The target is an SCP-2 sterol transfer family protein from Oscillospiraceae: MTFQEVFEEIKSMFLKADVSEIKEHLAFQFNMTGEGAGTFYAEIKDGKVIVEPYSYNDRDVQFTCSADTLLKIAKGKMNPITAFTFGKLKIDGALEKALVLQKMI

The starting binder is an antibody Fv: VH: EVQLVESGGGLVQPGGSLRLSCAASGFTDDAAVMNWVRQAPGKGLEWVGFILDFGGYVTTEYSTSVKGRFTISRDNSKNTLYLQMNSLRAEDTAVYYCARIDRKDLKMFWGQGTLVTVSS VL: DIQMTQSPSSLSASVGDRVTITCRASSSTYFLHWYQQKPGKAPKLLIYDATKLASGVPSRFSGSGSGTDYTLTISSLQPEDFATYYCQQIDKSHQTFGQGTKLEIK

Modelled complex:
């Protein structure tokens, strides 16, 4: 899959999330590697989700993994805790804020 | 230096209870995924369960052989892991290991194990 | 739960031999690890994520495979490699070890 194909699939999943109860402004950056590599961000602001194919320099958390790994996690085919534990998913930044993302999925 | 030390093993009667401890020291990361793995005498390794304490979010998973009877917990310092074993059976007789990966360098550490014997 | 079957259950080989141990999962797995255990000792991680060599493990050890079929190879067997070897899979939330392969040195 190309970056754009992976991005659109992931974006559609994020936009379905109900974040109306999340009052905090949160920004998450995703750095995908391998086939379909590229960068995008997801932002929660004013109870809305914004997903764009750009970097977010003042992010709370960034995630690094292959596009394939990210798709598998998003589809429920790979446990994100296990992926983090064994190095398929790198998490940098405020780990406690990454838990908000888990609620959205 | 990194160390994992199990304790609390011993002889217990069927139907009894026992609490194992795993003291961890020397780890430098904040995330802790800790496992219990057991090995019956002369047998292979069997995963018992894990606990993750991730930013105050705690999750546990158990093998089907122990689910409902064993409980994994961790104290507030995040340096001691517990295994509460209830309704013990003869087939729970094993050496119990705790194991942890250091997330920064991906090295895996095991304790020396503690023997639990379930016998009349 | 995914079942893991190792082959062979035991193996005799000479120093310098190439040794291959296989592990088959009943369905696809995303994490597969290899461990060495010597008598009276805790297990030692050799290979993680199917192919990655753990810290301090000699380069004669290598792992390969994906999906359901995985292989541990020792390219030139040494006397200290006498041990039992286990594969381990980690699926969505559960973990399963293979039954073990005992490697004996002739």

The site is largely helical, with a hydrophobic patch around I81, F84, F86 and L99, and lysines including K72, K77 and K88. Antibody residues are marked HC (heavy chain) or LC (light chain) and numbered sequentially along each chain; unmarked residues are the target's. All structures and effects here are computed rather than measured, with each effect based on how a modelled interface is rated. The parent is the best design so far.

Step 1. What does LC I90S do in CDR-L3?

Result: The predicted effect is positive, and the variant becomes the parent. Isoleucine rests against T82, whereas serine hydrogen-bonds to it through its own backbone. LC D91 also gains a backbone bond with N79, suggesting that a smaller side chain lets the loop settle against the target.

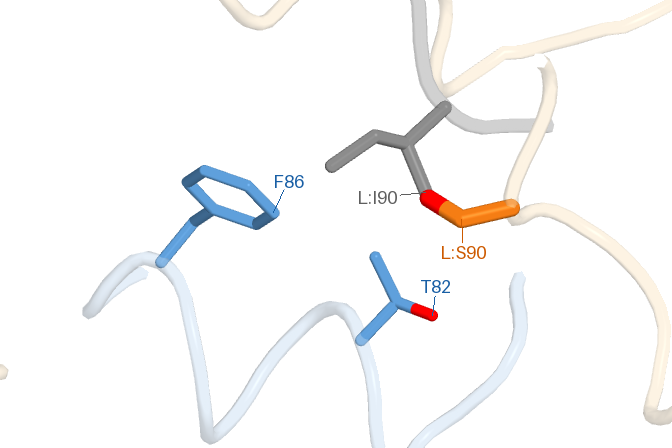
LC I90S beside T82 and F86, with the old side chain gray, the new one orange and target residues blue. Throughout, dashed lines are the polar contacts of just the one model drawn; the text counts only contacts that most of the models share.

Step 2. How does the neighbouring mutation LC D91Y fare?

Result: It has a negative predicted effect, so the parent stays. Aspartate shares a backbone hydrogen bond with N79, but the tyrosine cannot be placed reliably, leaving the cause uncertain.

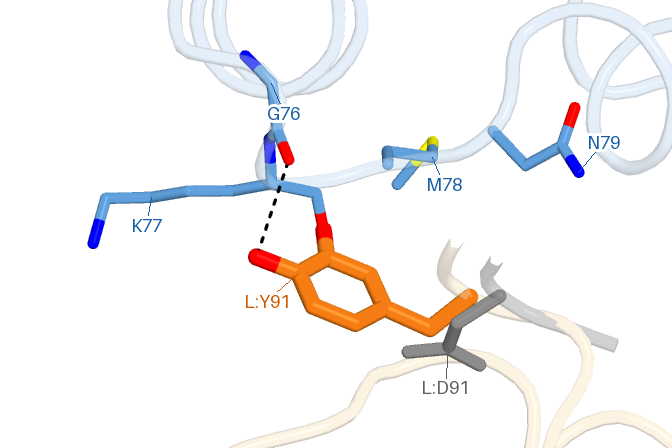
LC D91Y near G76, K77, M78 and N79.

Step 3. What follows from HC F54L/LC F31Y/LC D49F, in CDR-H2, CDR-L1 and CDR-L2?

Result: The prediction is about neutral, and the set is dropped. HC L54 keeps the contacts with F84, L95 and L99. LC Y31 gives up T82, A83 and K88 but bonds to the backbone of K77 and M78, while LC F49 trades a K88 salt bridge for packing. Gains and losses may cancel.

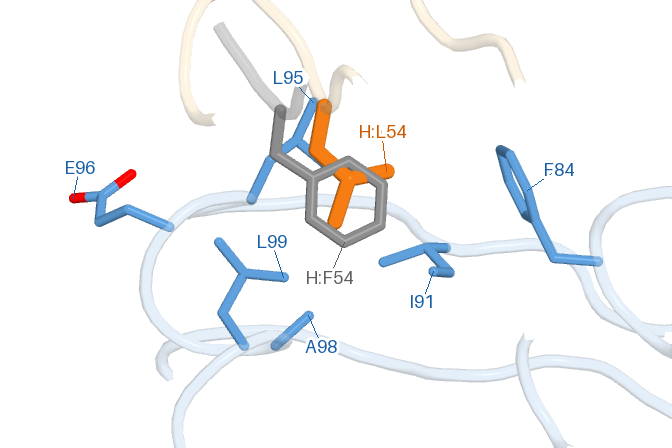
HC F54L among target residues including F84, L95 and L99.

Step 4. Does the framework mutation LC Y48F matter?

Result: The predicted effect is negligible, and the parent stands. Either ring lies against F86, so the hydroxyl appears dispensable.

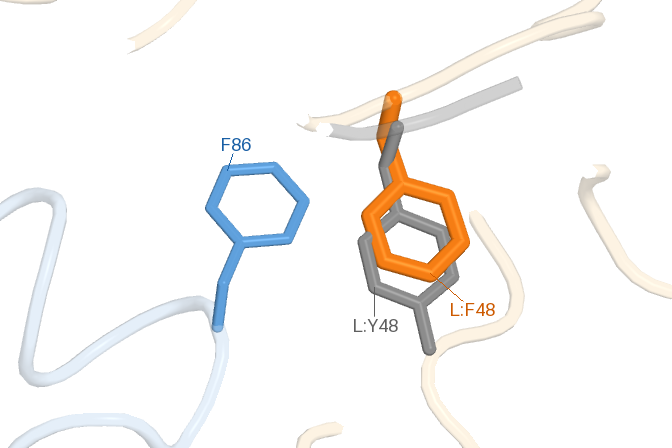
LC Y48F next to F86.

Step 5. What happens with HC I101T in CDR-H3?

Result: A strongly negative effect is predicted, and isoleucine stays. It contacts T85 and F86, while threonine's position is too uncertain to describe. A smaller, more polar side chain probably covers this surface poorly.

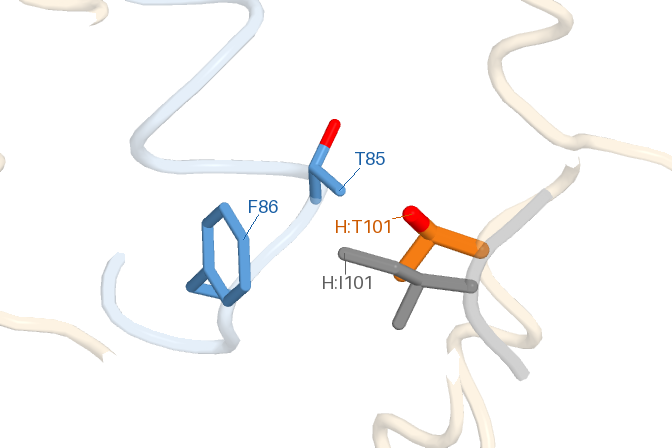
HC I101T beside T85 and F86.

Step 6. How does CDR-L1 respond to LC Y30P?

Result: The predicted effect is negative, so tyrosine remains. Its contacts with K72 and K77 give way to a proline contact with M78, and LC S90 and LC D91 lose their backbone bonds to the target. Proline's rigidity may disturb the seating of both loops.

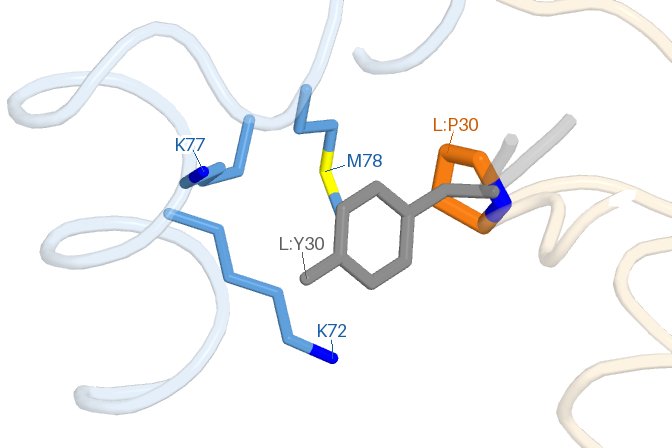
LC Y30P with K72, K77 and M78.

Step 7. What does HC I101F do in CDR-H3?

Result: This mutation is predicted to be positive and is carried forward. Phenylalanine meets the same T85 and F86, and its flat ring plausibly fits them better. The gain comes despite losses elsewhere, including the bond from LC K92 to N79.

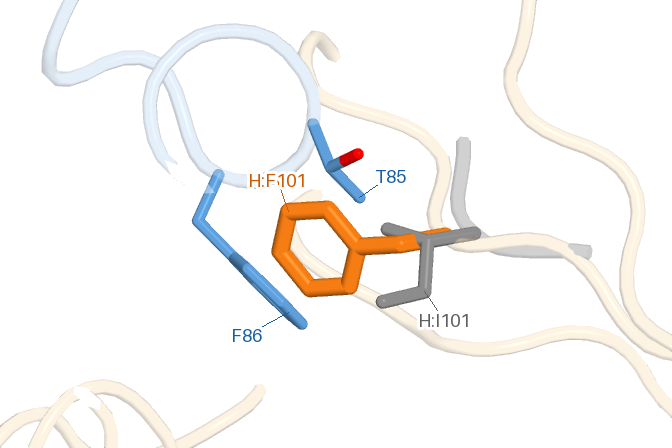
HC I101F against T85 and F86.

Step 8. How does LC D91Y fare in this new parent?

Result: Again the predicted effect is negative, and aspartate stays. Tyrosine contacts K77 and M78, bonds to the K77 backbone and keeps a backbone link to N79. Aspartate's side-chain bond to N79 disappears, as do CDR-H2 contacts with F84 and I91, but no single cause is clear.

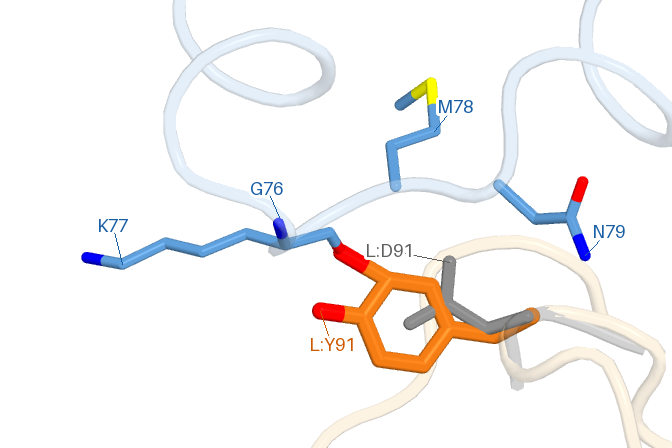
LC D91Y alongside the target stretch from G76 to N79.

Step 9. What is the effect of HC F101L?

Result: It is strongly negative in the prediction, so phenylalanine is retained. Leucine still touches T85 and F86, although LC D91 loses a backbone bond to N79. The contacts hardly explain so large a drop; side-chain shape may matter.

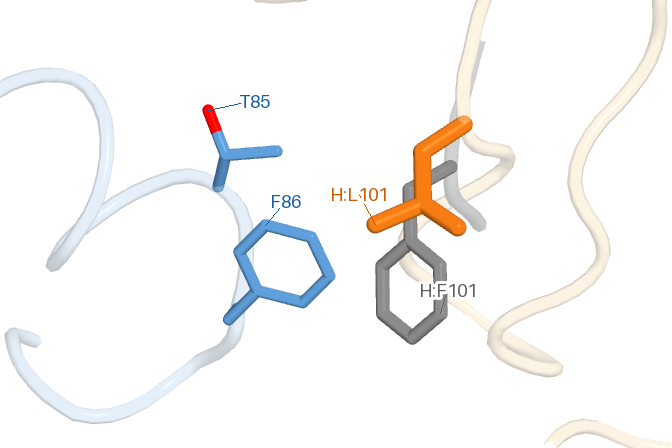
HC F101L facing T85 and F86.

Step 10. What comes of LC S90T in CDR-L3?

Result: The predicted effect is roughly neutral, and serine stays. Threonine preserves the backbone bond to T82 and adds a side-chain bond and packing there. Either small hydroxyl-bearing residue seems to suit the position.

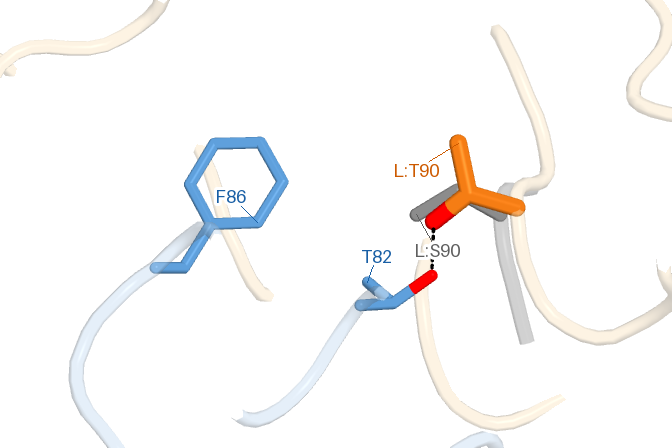
LC S90T near T82 and F86.

Step 11. How does HC L52F in CDR-H2 turn out?

Result: A positive predicted effect makes this the parent. Leucine touches F84, whereas phenylalanine lies against I81, and HC Y57 now reaches L99, Q102 and K103. Although HC F50 and HC F54 lose contacts, the larger ring may seat the loop more favorably overall.

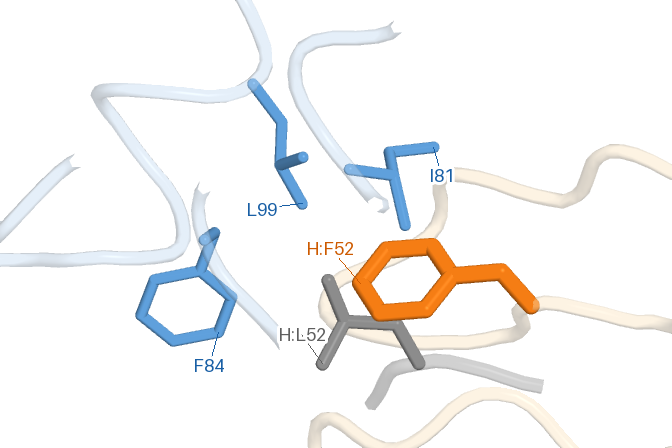
HC L52F with I81, F84 and L99.

Step 12. What does HC Y57S/HC R103K/LC F31Y do across CDR-H2, CDR-H3 and CDR-L1?

Result: The predicted effect is large and negative, and none of the three is kept. HC S57 retains L99 but loses Q102 and K103. HC K103 still bonds to the F84 backbone but lacks arginine's packing against F84 and T85, while LC Y31 keeps phenylalanine's partners. Lost HC packing is a plausible cause, though no mutation is isolated.

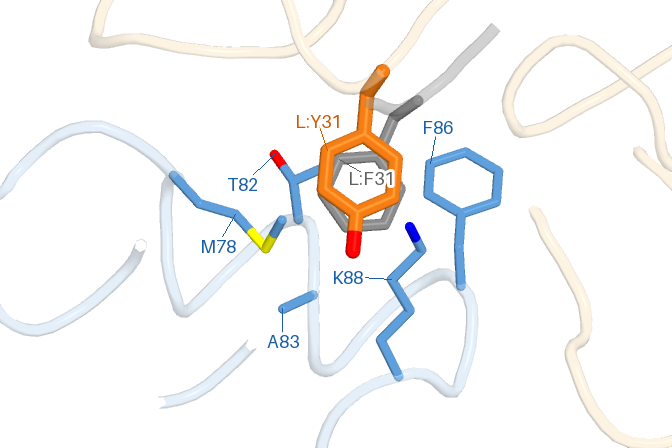
LC F31Y among M78, T82, A83, F86 and K88.

Step 13. What about HC R103L alone?

Result: The prediction is sharply negative, and arginine remains. It lies along F84 and T85 and hydrogen-bonds to the F84 backbone. Leucine's side chain cannot make that bond, but without a dependable modelled position, this explanation is tentative.

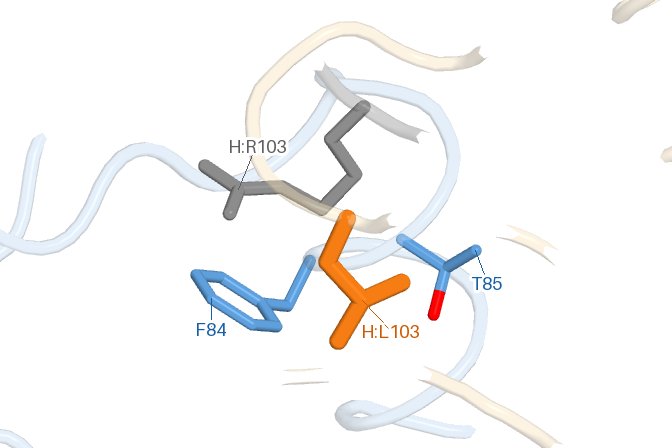
HC R103L laid onto the parent's pose, beside F84 and T85.

Step 14. How does HC F101W compare with the parent?

Result: Its predicted effect is negative, so it is set aside. Tryptophan keeps the T85 and F86 contacts and adds a bond to the T85 backbone. CDR-H2 contacts shift, with HC Y57 losing Q102, so the extra bulk may alter the wider fit.

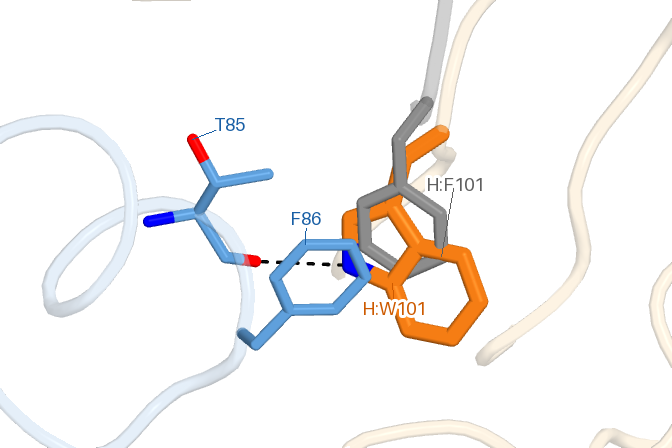
HC F101W next to T85 and F86.

Step 15. What follows from HC F54V/HC Y57F/LC F31I, in CDR-H2 and CDR-L1?

Result: Together they have a positive predicted effect, and all enter the parent. HC V54 keeps L95, E96 and L99. HC F57 stays on L99 but exchanges Q102 and K103 for E96 and V100, while LC I31 gives up only F86. HC F52 gains F84 and L99, and HC F50 regains I81. Better hydrophobic packing may explain the gain, which belongs to the set as a whole.

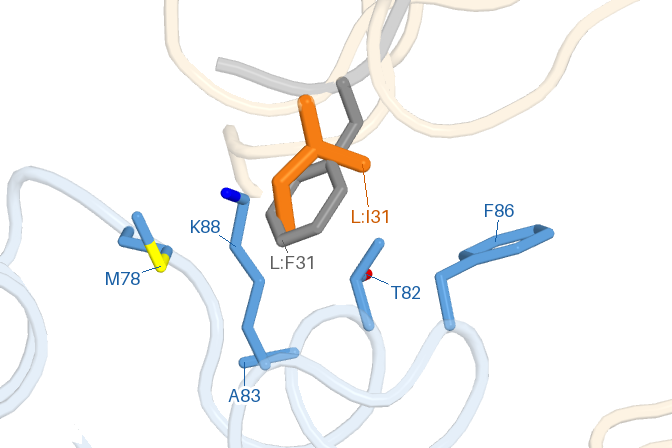
LC F31I with M78, T82, A83, F86 and K88.

Step 16. What happens with LC Y30E/LC I31L/LC D91Y, in CDR-L1 and CDR-L3?

Result: The predicted effect is positive, and the set is adopted. LC E30 loses tyrosine's K77 contact but forms salt bridges with K72 and K88, despite the like-charged D68 nearby. LC L31 keeps isoleucine's partners, and LC Y91 adds K77 and M78 while preserving the backbone bond with N79. LC D91Y alone is negative in two earlier parents, so its companions may outweigh it or its new setting may suit it better.

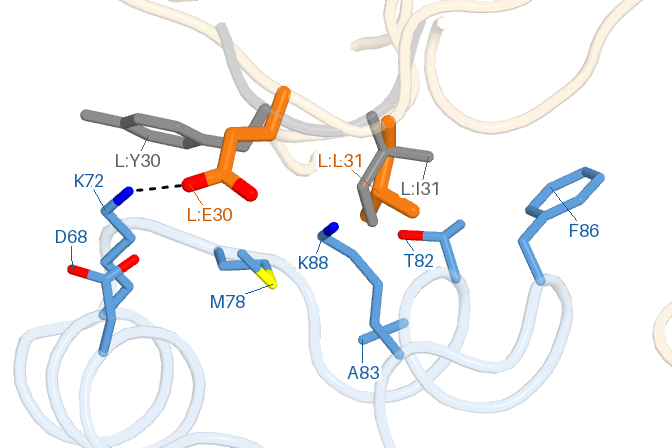
LC I31L and LC Y30E among target residues including D68, K72, M78 and K88.

The design from step 16 is the best overall, with a confidently modelled interface and a strongly positive predicted effect relative to the start. It carries HC L52F/F54V/Y57F/I101F and LC Y30E/F31L/I90S/D91Y.

Its sequence is: VH: EVQLVESGGGLVQPGGSLRLSCAASGFTDDAAVMNWVRQAPGKGLEWVGFIFDVGGFVTTEYSTSVKGRFTISRDNSKNTLYLQMNSLRAEDTAVYYCARFDRKDLKMFWGQGTLVTVSS VL: DIQMTQSPSSLSASVGDRVTITCRASSSTELLHWYQQKPGKAPKLLIYDATKLASGVPSRFSGSGSGTDYTLTISSLQPEDFATYYCQQSYKSHQTFGQGTKLEIK

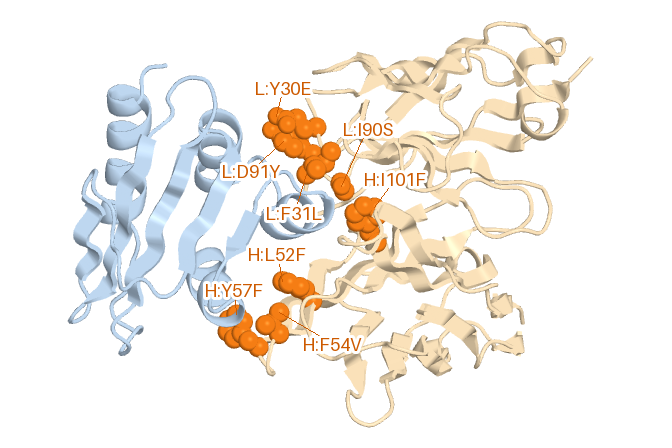
The whole final complex, with the target pale blue, the binder pale orange and side chains that differ from the start as orange spheres.

The predictions favor a well-shaped hydrophobic centre. Phenylalanine is the best residue tried at HC 101, against T85 and F86, and it improves on leucine at HC 52, near I81, F84 and L99. Arginine is preferred at HC 103, along F84 and T85. Valine at HC 54, phenylalanine at HC 57 and an aliphatic residue at LC 31 are supported only in combination.

Around that centre, the predictions favor serine or threonine at LC 90, with CDR-L3 backbone bonds to T82 and N79. Acidic residues at LC 30 and LC 49 complement the target's lysines, though neither is tested alone, and LC 48 accepts tyrosine or phenylalanine. The choices to avoid are threonine, leucine or tryptophan at HC 101, leucine at HC 103, proline at LC 30, the set HC Y57S/HC R103K/LC F31Y, and LC D91Y on its own.